The target is a resolvase/invertase-type recombinase catalytic domain-containing protein from Streptosporangiaceae, possibly just one domain of it: MITDDMLHTVLRRRAAGERVHDIRKDLIIPTGKRKGGNPSPASIYRALAGYEKSQAYPESAEAARAEFAELRLATG

The starting binder is a nanobody, numbered sequentially along its chain: QVQLQESGGGLVQAGGSLRLSCVASGRTFSSGMMVWFRQAPGKERKFVAAIFIRVKFYAESVKGRFTISRDNAKNTVHLQMNSLKPEDTAVYYCHSGSLLSDDRYWGKGTQVTVSS

Modelled complex:
């Protein structure tokens, strides 16, 4: 589970050019069954993908909420 | 392929200001992430500031003095550098990349020199 604090750290370190595999080693899951472990690379990439979608198309995110989140003209 | 071109560097006295620009061309500008790095002589390249659509990050050494901004209509990112210090002397690089990939696109750099 990627918390908001972990996501903020991942965004910052990705912007600085660090690889996900290196970032994940410094992240500690704070609660739940996996408490104390590192998040998987897959969970980090899913969180990043969700973040990019929500940031790149704010108007589309609102429209997509009504129509199930399709990106229509995205190139970046 | 993204092409990045920095401009706005130069020689300035300490306490002065400069505004750097980075213009991106190409179709791989997908993440919305634009980052400034700098490299002083004999040092490794260091993070300065990053901008996403809504979120900005700054290195501690530049907080309060530098401001990153973007003009999406022109595919341009700016770095406003105020209260410049000799320690800010470096080649400043713009780079872009996806949050989802380790591919990174770098500019050629622009020299900033701050005289005391």
């Amino acid at each position: 589970m990627i918390t908001d604090d972990m996501l903020h750290t991942v965004l910052r370190r990705r912007a600085a050019g660090e690889r996900v595999h290196d970032i994940r080693k410094d992240l500690i899951i704070p609660t739940g069954k996996r408490k104390g472990g590192n998040p998987s690379p897959a969970s980090i990439y899913r969180a990043l993908a969700g973040y990019e979608k929500s940031q790149a198309y704010p108007e589309s995110a609102e429209a997509a909420r009504a129509e199930f989140a399709e990106l229509r003209l995205a190139t970046g | 392929q993204v092409q990045l071109q920095e401009s706005g560097g130069g020689l300035v006295q300490a306490g002065g200001s400069l505004r750097l620009s980075c213009v991106a061309s190409g179709r791989t500008f997908s993440s919305g992430m634009m980052v400034w790095f700098r490299q002083a002589p004999g040092k490794e390249r260091k993070f300065v500031a990053a901008i996403f659509i809504r979120v900005k990050f700054y290195a501690e050494s530049v907080k309060g003095r530098f401001t990153i901004s973007r003009d999406n209509a022109k595919n341009t990112v700016h770095l406003q550098m105020n209260s410049l210090k000799p320690e800010d002397t470096a080649v400043y690089y713009c780079h872009s990349g996806s949050l989802l990939s380790d591919d990174r696109y770098w500019g050629k750099g622009t020299q900033v020199t701050v005289s005391s």

The site is mostly helical. One target stretch presents H8, L11, R12, R14, A15 and A16, and another runs from Y45 to A56, so nonpolar patches lie among charged side chains. The nanobody covers them with its CDR loops and framework residues F37 and F47. All structures and outcomes here are computed, and no affinity has been measured.

Round 1 tests F52->W + S101->F + D102->Y. In CDR2, F52 packs against the target's L11, A15 and Y51. In CDR3, S101 makes a backbone hydrogen bond to target R14, while D102 forms salt bridges with target R14 and R19. The variant is predicted to bind less strongly than the start. It has no reliable pose, so added bulk and lost charge are only suspects.

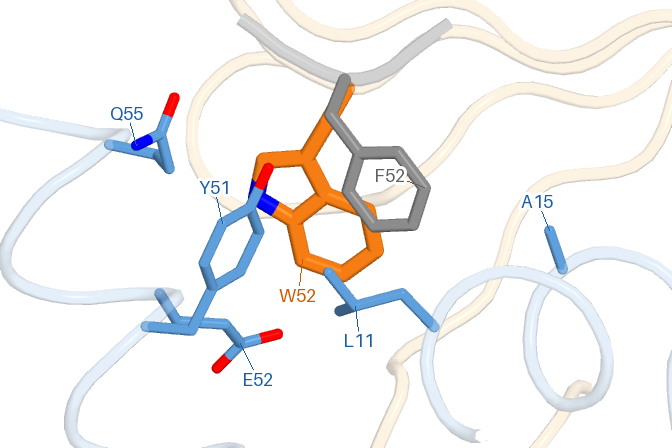
F52->W is laid onto the earlier pose near target L11, A15 and Y51, with the old side chain gray, the new one orange and target residues blue. In every panel, a dashed line is a polar contact in that particular model; the text follows the consensus of the predictions, so the two can differ.

Round 2 tries A50->R + F57->L in CDR2. A50 grazes target A15, and F57 rests on target H8, L11 and R12. The takeaway is that predicted binding deteriorates. The binder cannot be placed with confidence; arginine may crowd a small space, or leucine may cover less than the ring did.

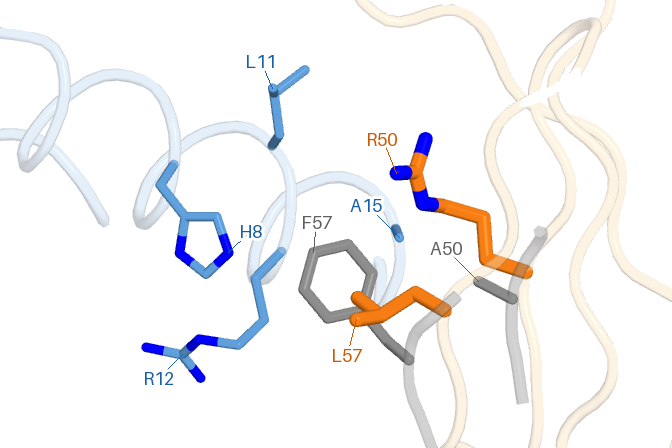
A50->R + F57->L is shown with target H8, L11, R12 and A15.

Round 3 combines R54->P + F57->Y + D102->E. R54, in CDR2, brushes target Q55 and P58, while F57 and D102 hold their original contacts. The predicted affinity goes down, and the pose is uncertain. Two of these mutations are conservative, but proline can also strain a loop, and the effects cannot be separated.

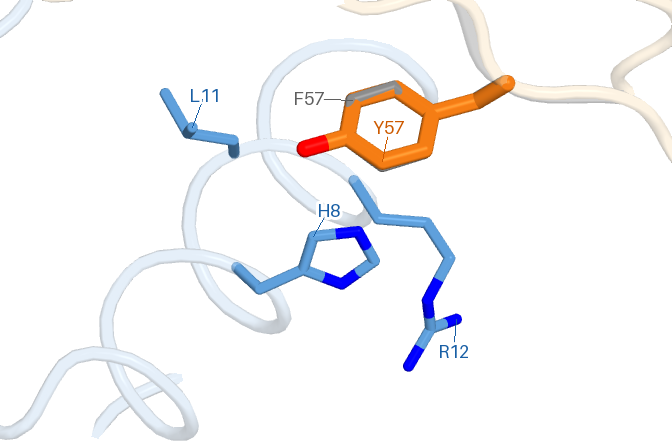
F57->Y is laid onto the earlier pose beside target H8, L11 and R12.

Round 4 makes S98->K, at a CDR3 serine that only skims target R14 and E52. With this mutation, the binder is expected to rank alongside the running best, still the starting design. K98 hydrogen-bonds to R14 through backbone, which requires no particular side chain. It is not kept.

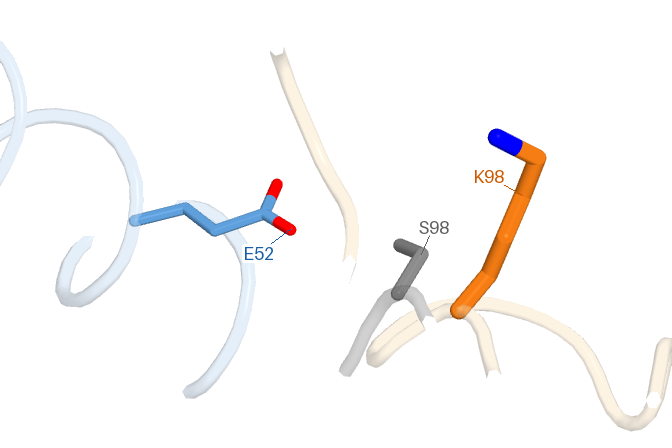
S98->K is shown near target E52.

Round 5 tries D102->S alone, replacing the aspartate paired with target R14 and R19. Binding drops, per the model, and no dependable pose emerges. This isolated change suggests that the negative charge matters next to these arginines, which may also bear on round 1.

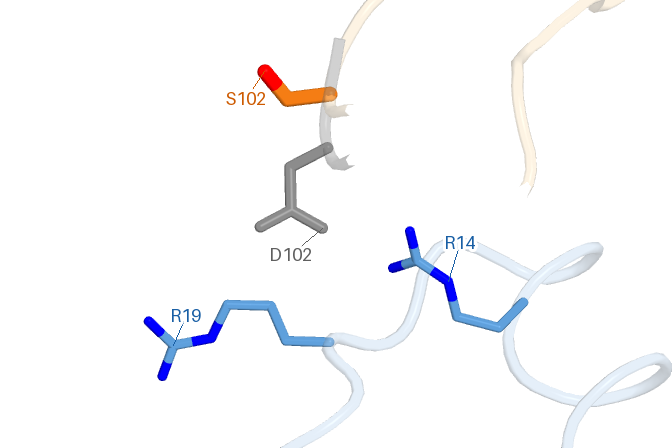
D102->S is shown with target R14 and R19.

Round 6 brings R54->H + F57->S + R104->E. R54 lies at the edge of the site, and F57 covers target H8, L11 and R12. R104, in CDR3, hydrogen-bonds to the backbone of target R14 despite their like charges. This variant is predicted to bind more weakly, and its placement is unresolved. Losing the ring or the hydrogen bond may outweigh any relief of repulsion.

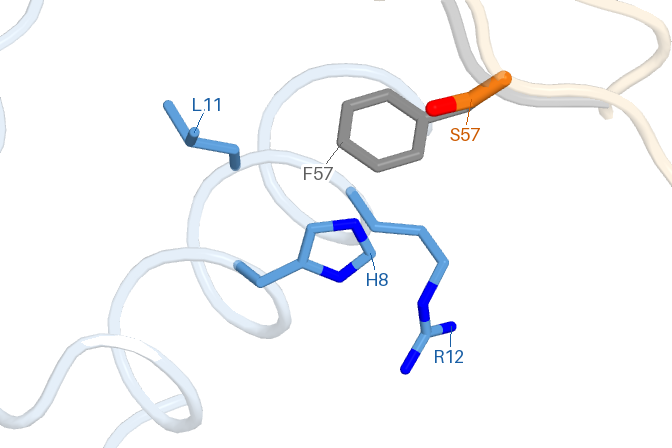
F57->S is laid onto the earlier pose by target H8, L11 and R12.

Round 7 tests T28->S + I53->F + S98->N. T28, in CDR1, has no lasting target contact, I53 in CDR2 packs on target Q55, and S98 is marginal. Here, predicted binding holds steady. S28 stays uninvolved, F53 still meets Q55, and N98 makes a backbone hydrogen bond to target R14. The interface seems little changed, and none of these is kept.

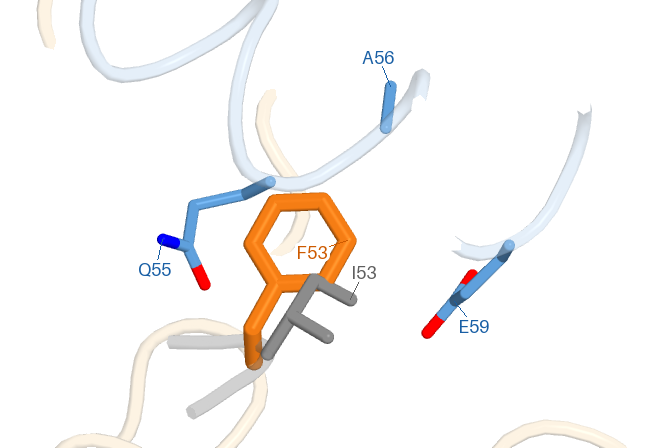
I53->F is shown with target Q55, A56 and E59.

Round 8 makes S98->R, again at the serine skimming target R14 and E52. The affinity prediction comes back flat, so the starting design stays. R98 makes the same backbone hydrogen bond as lysine and asparagine, with no salt bridge to E52. Side-chain identity appears to matter little here.

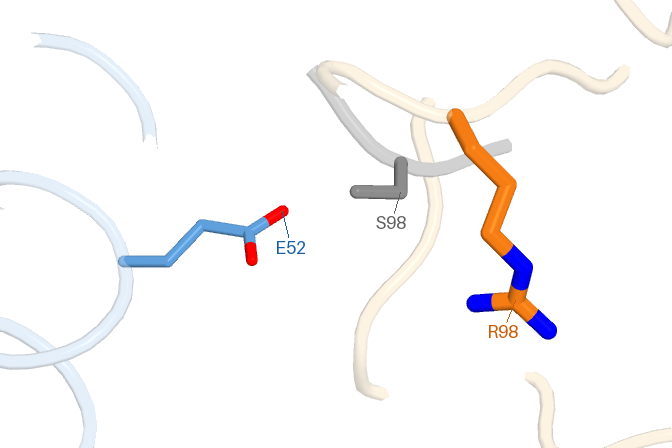
S98->R is shown near target E52.

Round 9 pairs F52->Y + G97->L. F52 sits against target L11, A15 and Y51, while G97 in CDR3 makes no consistent contact. With these mutations, the binder is predicted to rank far above the running best, and it takes over that role.

Y52 keeps L11 and Y51, trades A15 for packing on target E52, and hydrogen-bonds to that glutamate. L97 packs against target R14, whose long stem offers a nonpolar surface. Elsewhere, binder M33 reaches L11, I53 reaches Y51, and D102 hydrogen-bonds to target Y45. Binder F37 leaves target A16, and binder L99 loses L11 and its backbone bond to R14. Filling the space beside R14 and adding a hydroxyl near E52 are both plausible benefits, but neither is tested alone.

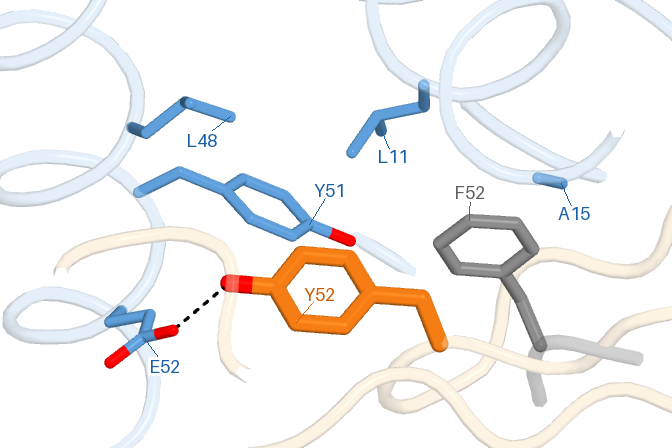
F52->Y is shown with target L11, A15, L48, Y51 and E52.

Round 10 tries I53->F on this new background, where the isoleucine touches target Y51 and Q55. Binding rises, per the model, and the mutation is carried forward. F53 packs on target E52 and Q55, and binder F37 regains A16, although Y52 loses its hydrogen bond. A broad ring may lie better across these long side chains. The same mutation was part of a neutral set in round 7, so its value may depend on its neighbors.

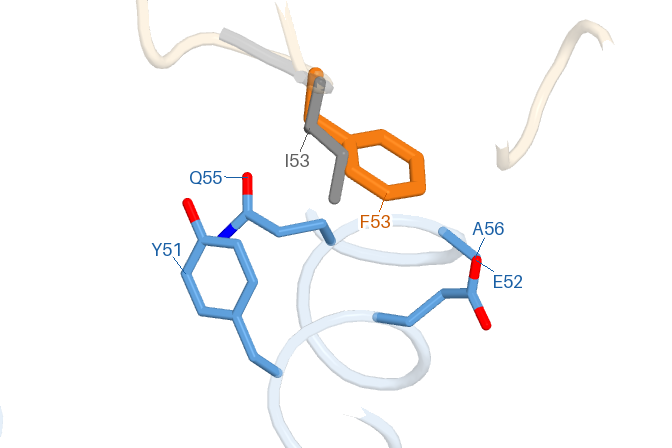
I53->F is shown with target Y51, E52, Q55 and A56.

Round 11 combines F53->L + L100->E + R104->Y. F53 covers target E52 and Q55, L100 in CDR3 covers target L48 and A49, and R104 sits near the like-charged target R14. The variant is expected to bind far less strongly, with no trustworthy pose. Putting a charge on a nonpolar patch is a likely cost, though the other mutations may contribute.

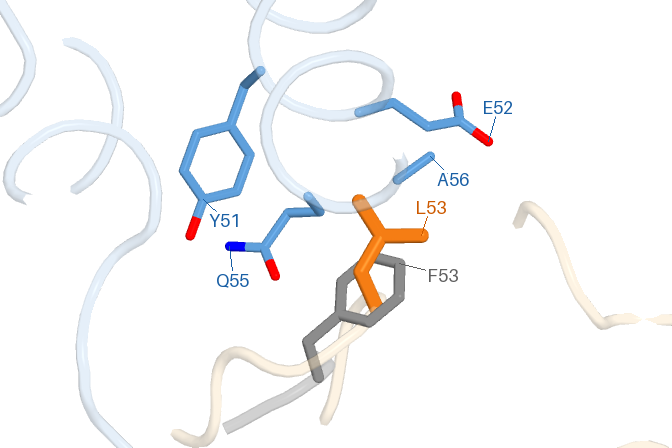
F53->L is shown with target Y51, E52, Q55 and A56.

Round 12 tests L97->W + L99->H + R104->T, all in CDR3. Both leucines pack on target R14, L99 also touches target L48, and R104 lies close to R14. The upshot is that predicted binding deteriorates sharply. No pose is convincing, but tryptophan may be too large and histidine too polar for the spaces the leucines fill.

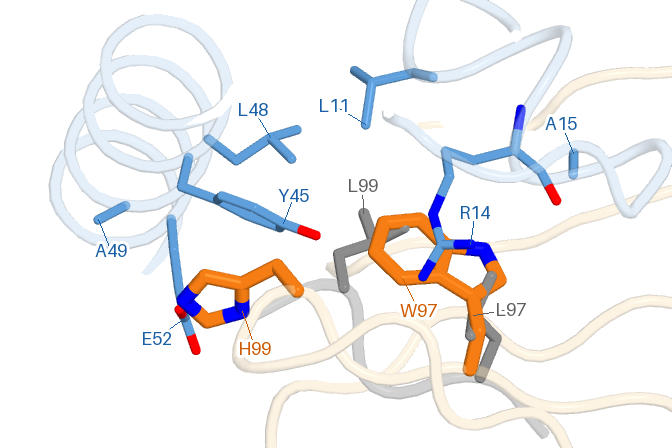
L97->W + L99->H is shown with target L11, R14, L48 and their neighbors.

Round 13 makes F53->R, replacing the ring over target E52 and Q55. The predicted affinity goes far down. R53 retains only Q55, while binder L100 picks up E52. Lost aromatic packing may be responsible, though these modest contact changes do not explain so large a fall.

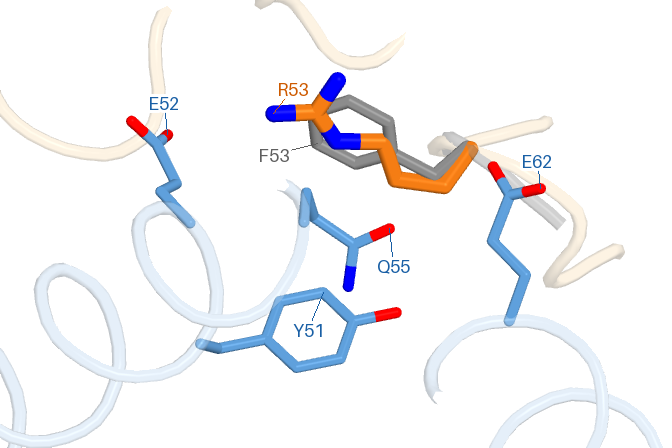
F53->R is shown near target Y51, E52 and Q55, with the old binder laid onto the new pose.

Round 14 brings S31->R + G32->D + D103->E. S31, in CDR1, packs on and hydrogen-bonds to target E52. Neither G32 beside it nor D103 in CDR3 has a steady contact. With this set, the binder is expected to rank above the running best, and all three are kept. R31 packs on E52 and forms a salt bridge with it, while D32 and E103 remain uninvolved. The charge pair is the most visible explanation, but indirect effects from the other two remain possible.

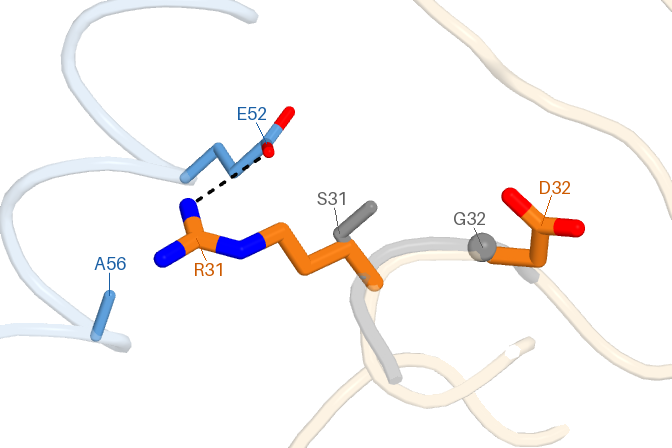
S31->R + G32->D is shown with target E52 and A56.

Round 15 tries F53->R on the updated binder, where F53 still covers target E52 and Q55. Binding drops, per the model. This time R53 forms a salt bridge with E52 and packs on Q55, but binder R31 loses its packing on E52. The arginines may compete, and both backgrounds suggest that a ring suits this position better than a charge.

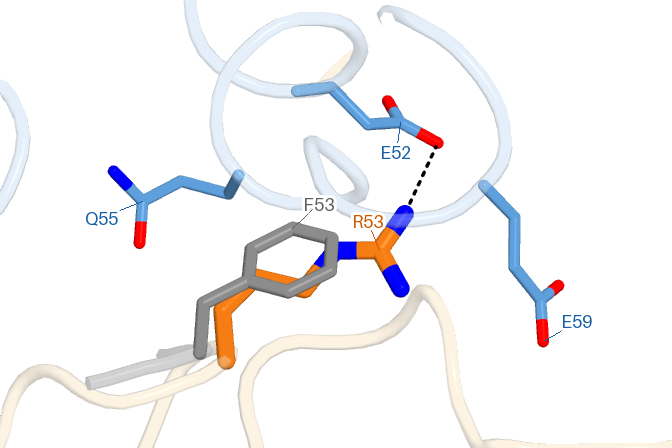
F53->R is shown with target E52, Q55 and E59.

Round 16 tests M33->N + R54->H + D102->R. M33, in CDR1, packs on target L11 and A15, and R54 now hydrogen-bonds to target Q55. D102 pairs with target R14 and hydrogen-bonds to target Y45. The variant is predicted to bind far less strongly, and no credible pose is found. Charge reversal beside R14 and a polar group on the L11 patch could each hurt.

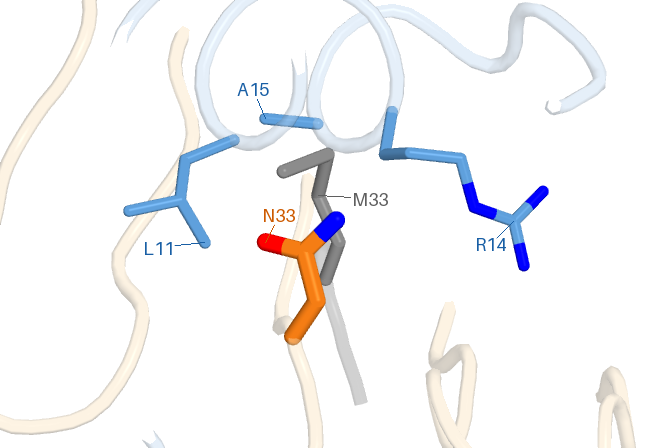
M33->N is shown with target L11, R14 and A15.

The best design overall comes from round 14 and carries S31->R + G32->D + F52->Y + I53->F + G97->L + D103->E. Its interface is confidently modelled, and it is predicted to bind far better than the start: QVQLQESGGGLVQAGGSLRLSCVASGRTFSRDMMVWFRQAPGKERKFVAAIYFRVKFYAESVKGRFTISRDNAKNTVHLQMNSLKPEDTAVYYCHSLSLLSDERYWGKGTQVTVSS

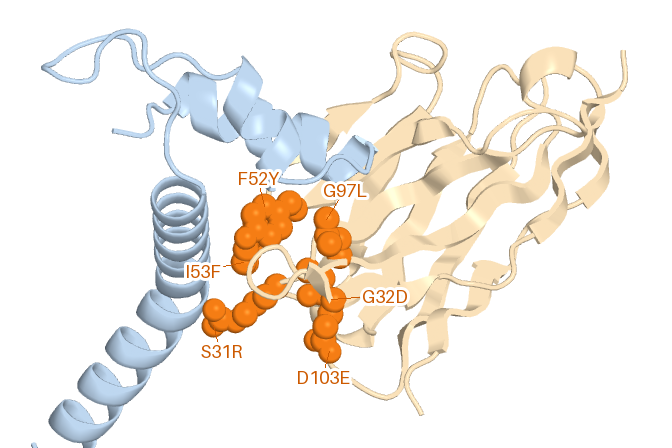
The final complex shows the target in pale blue, the binder in pale orange and the side chains that differ from the start as orange spheres.

For this target, the predictions favor nonpolar packing supported by well-placed charges. Binder M33, Y52 and F57 cover target L11 and its surroundings, while framework F37 and F47 cover the A15 and A16 patch. Leucines at binder positions 97, 99 and 100 lie along target R14, L48 and A49. Target E52 and Q55 suit an aromatic ring at binder position 53, flanked by R31 pairing with E52 and R54 hydrogen-bonding to Q55. Target R14 favors an acidic partner, supplied by binder D102.

The clearest things to avoid are arginine at binder position 53 and loss of the charge at 102. Replacing F57, M33, R104 or the CDR3 leucines also looks risky, although that evidence comes only from combined mutations. The substitutions tried at position 98 offer no predicted gain.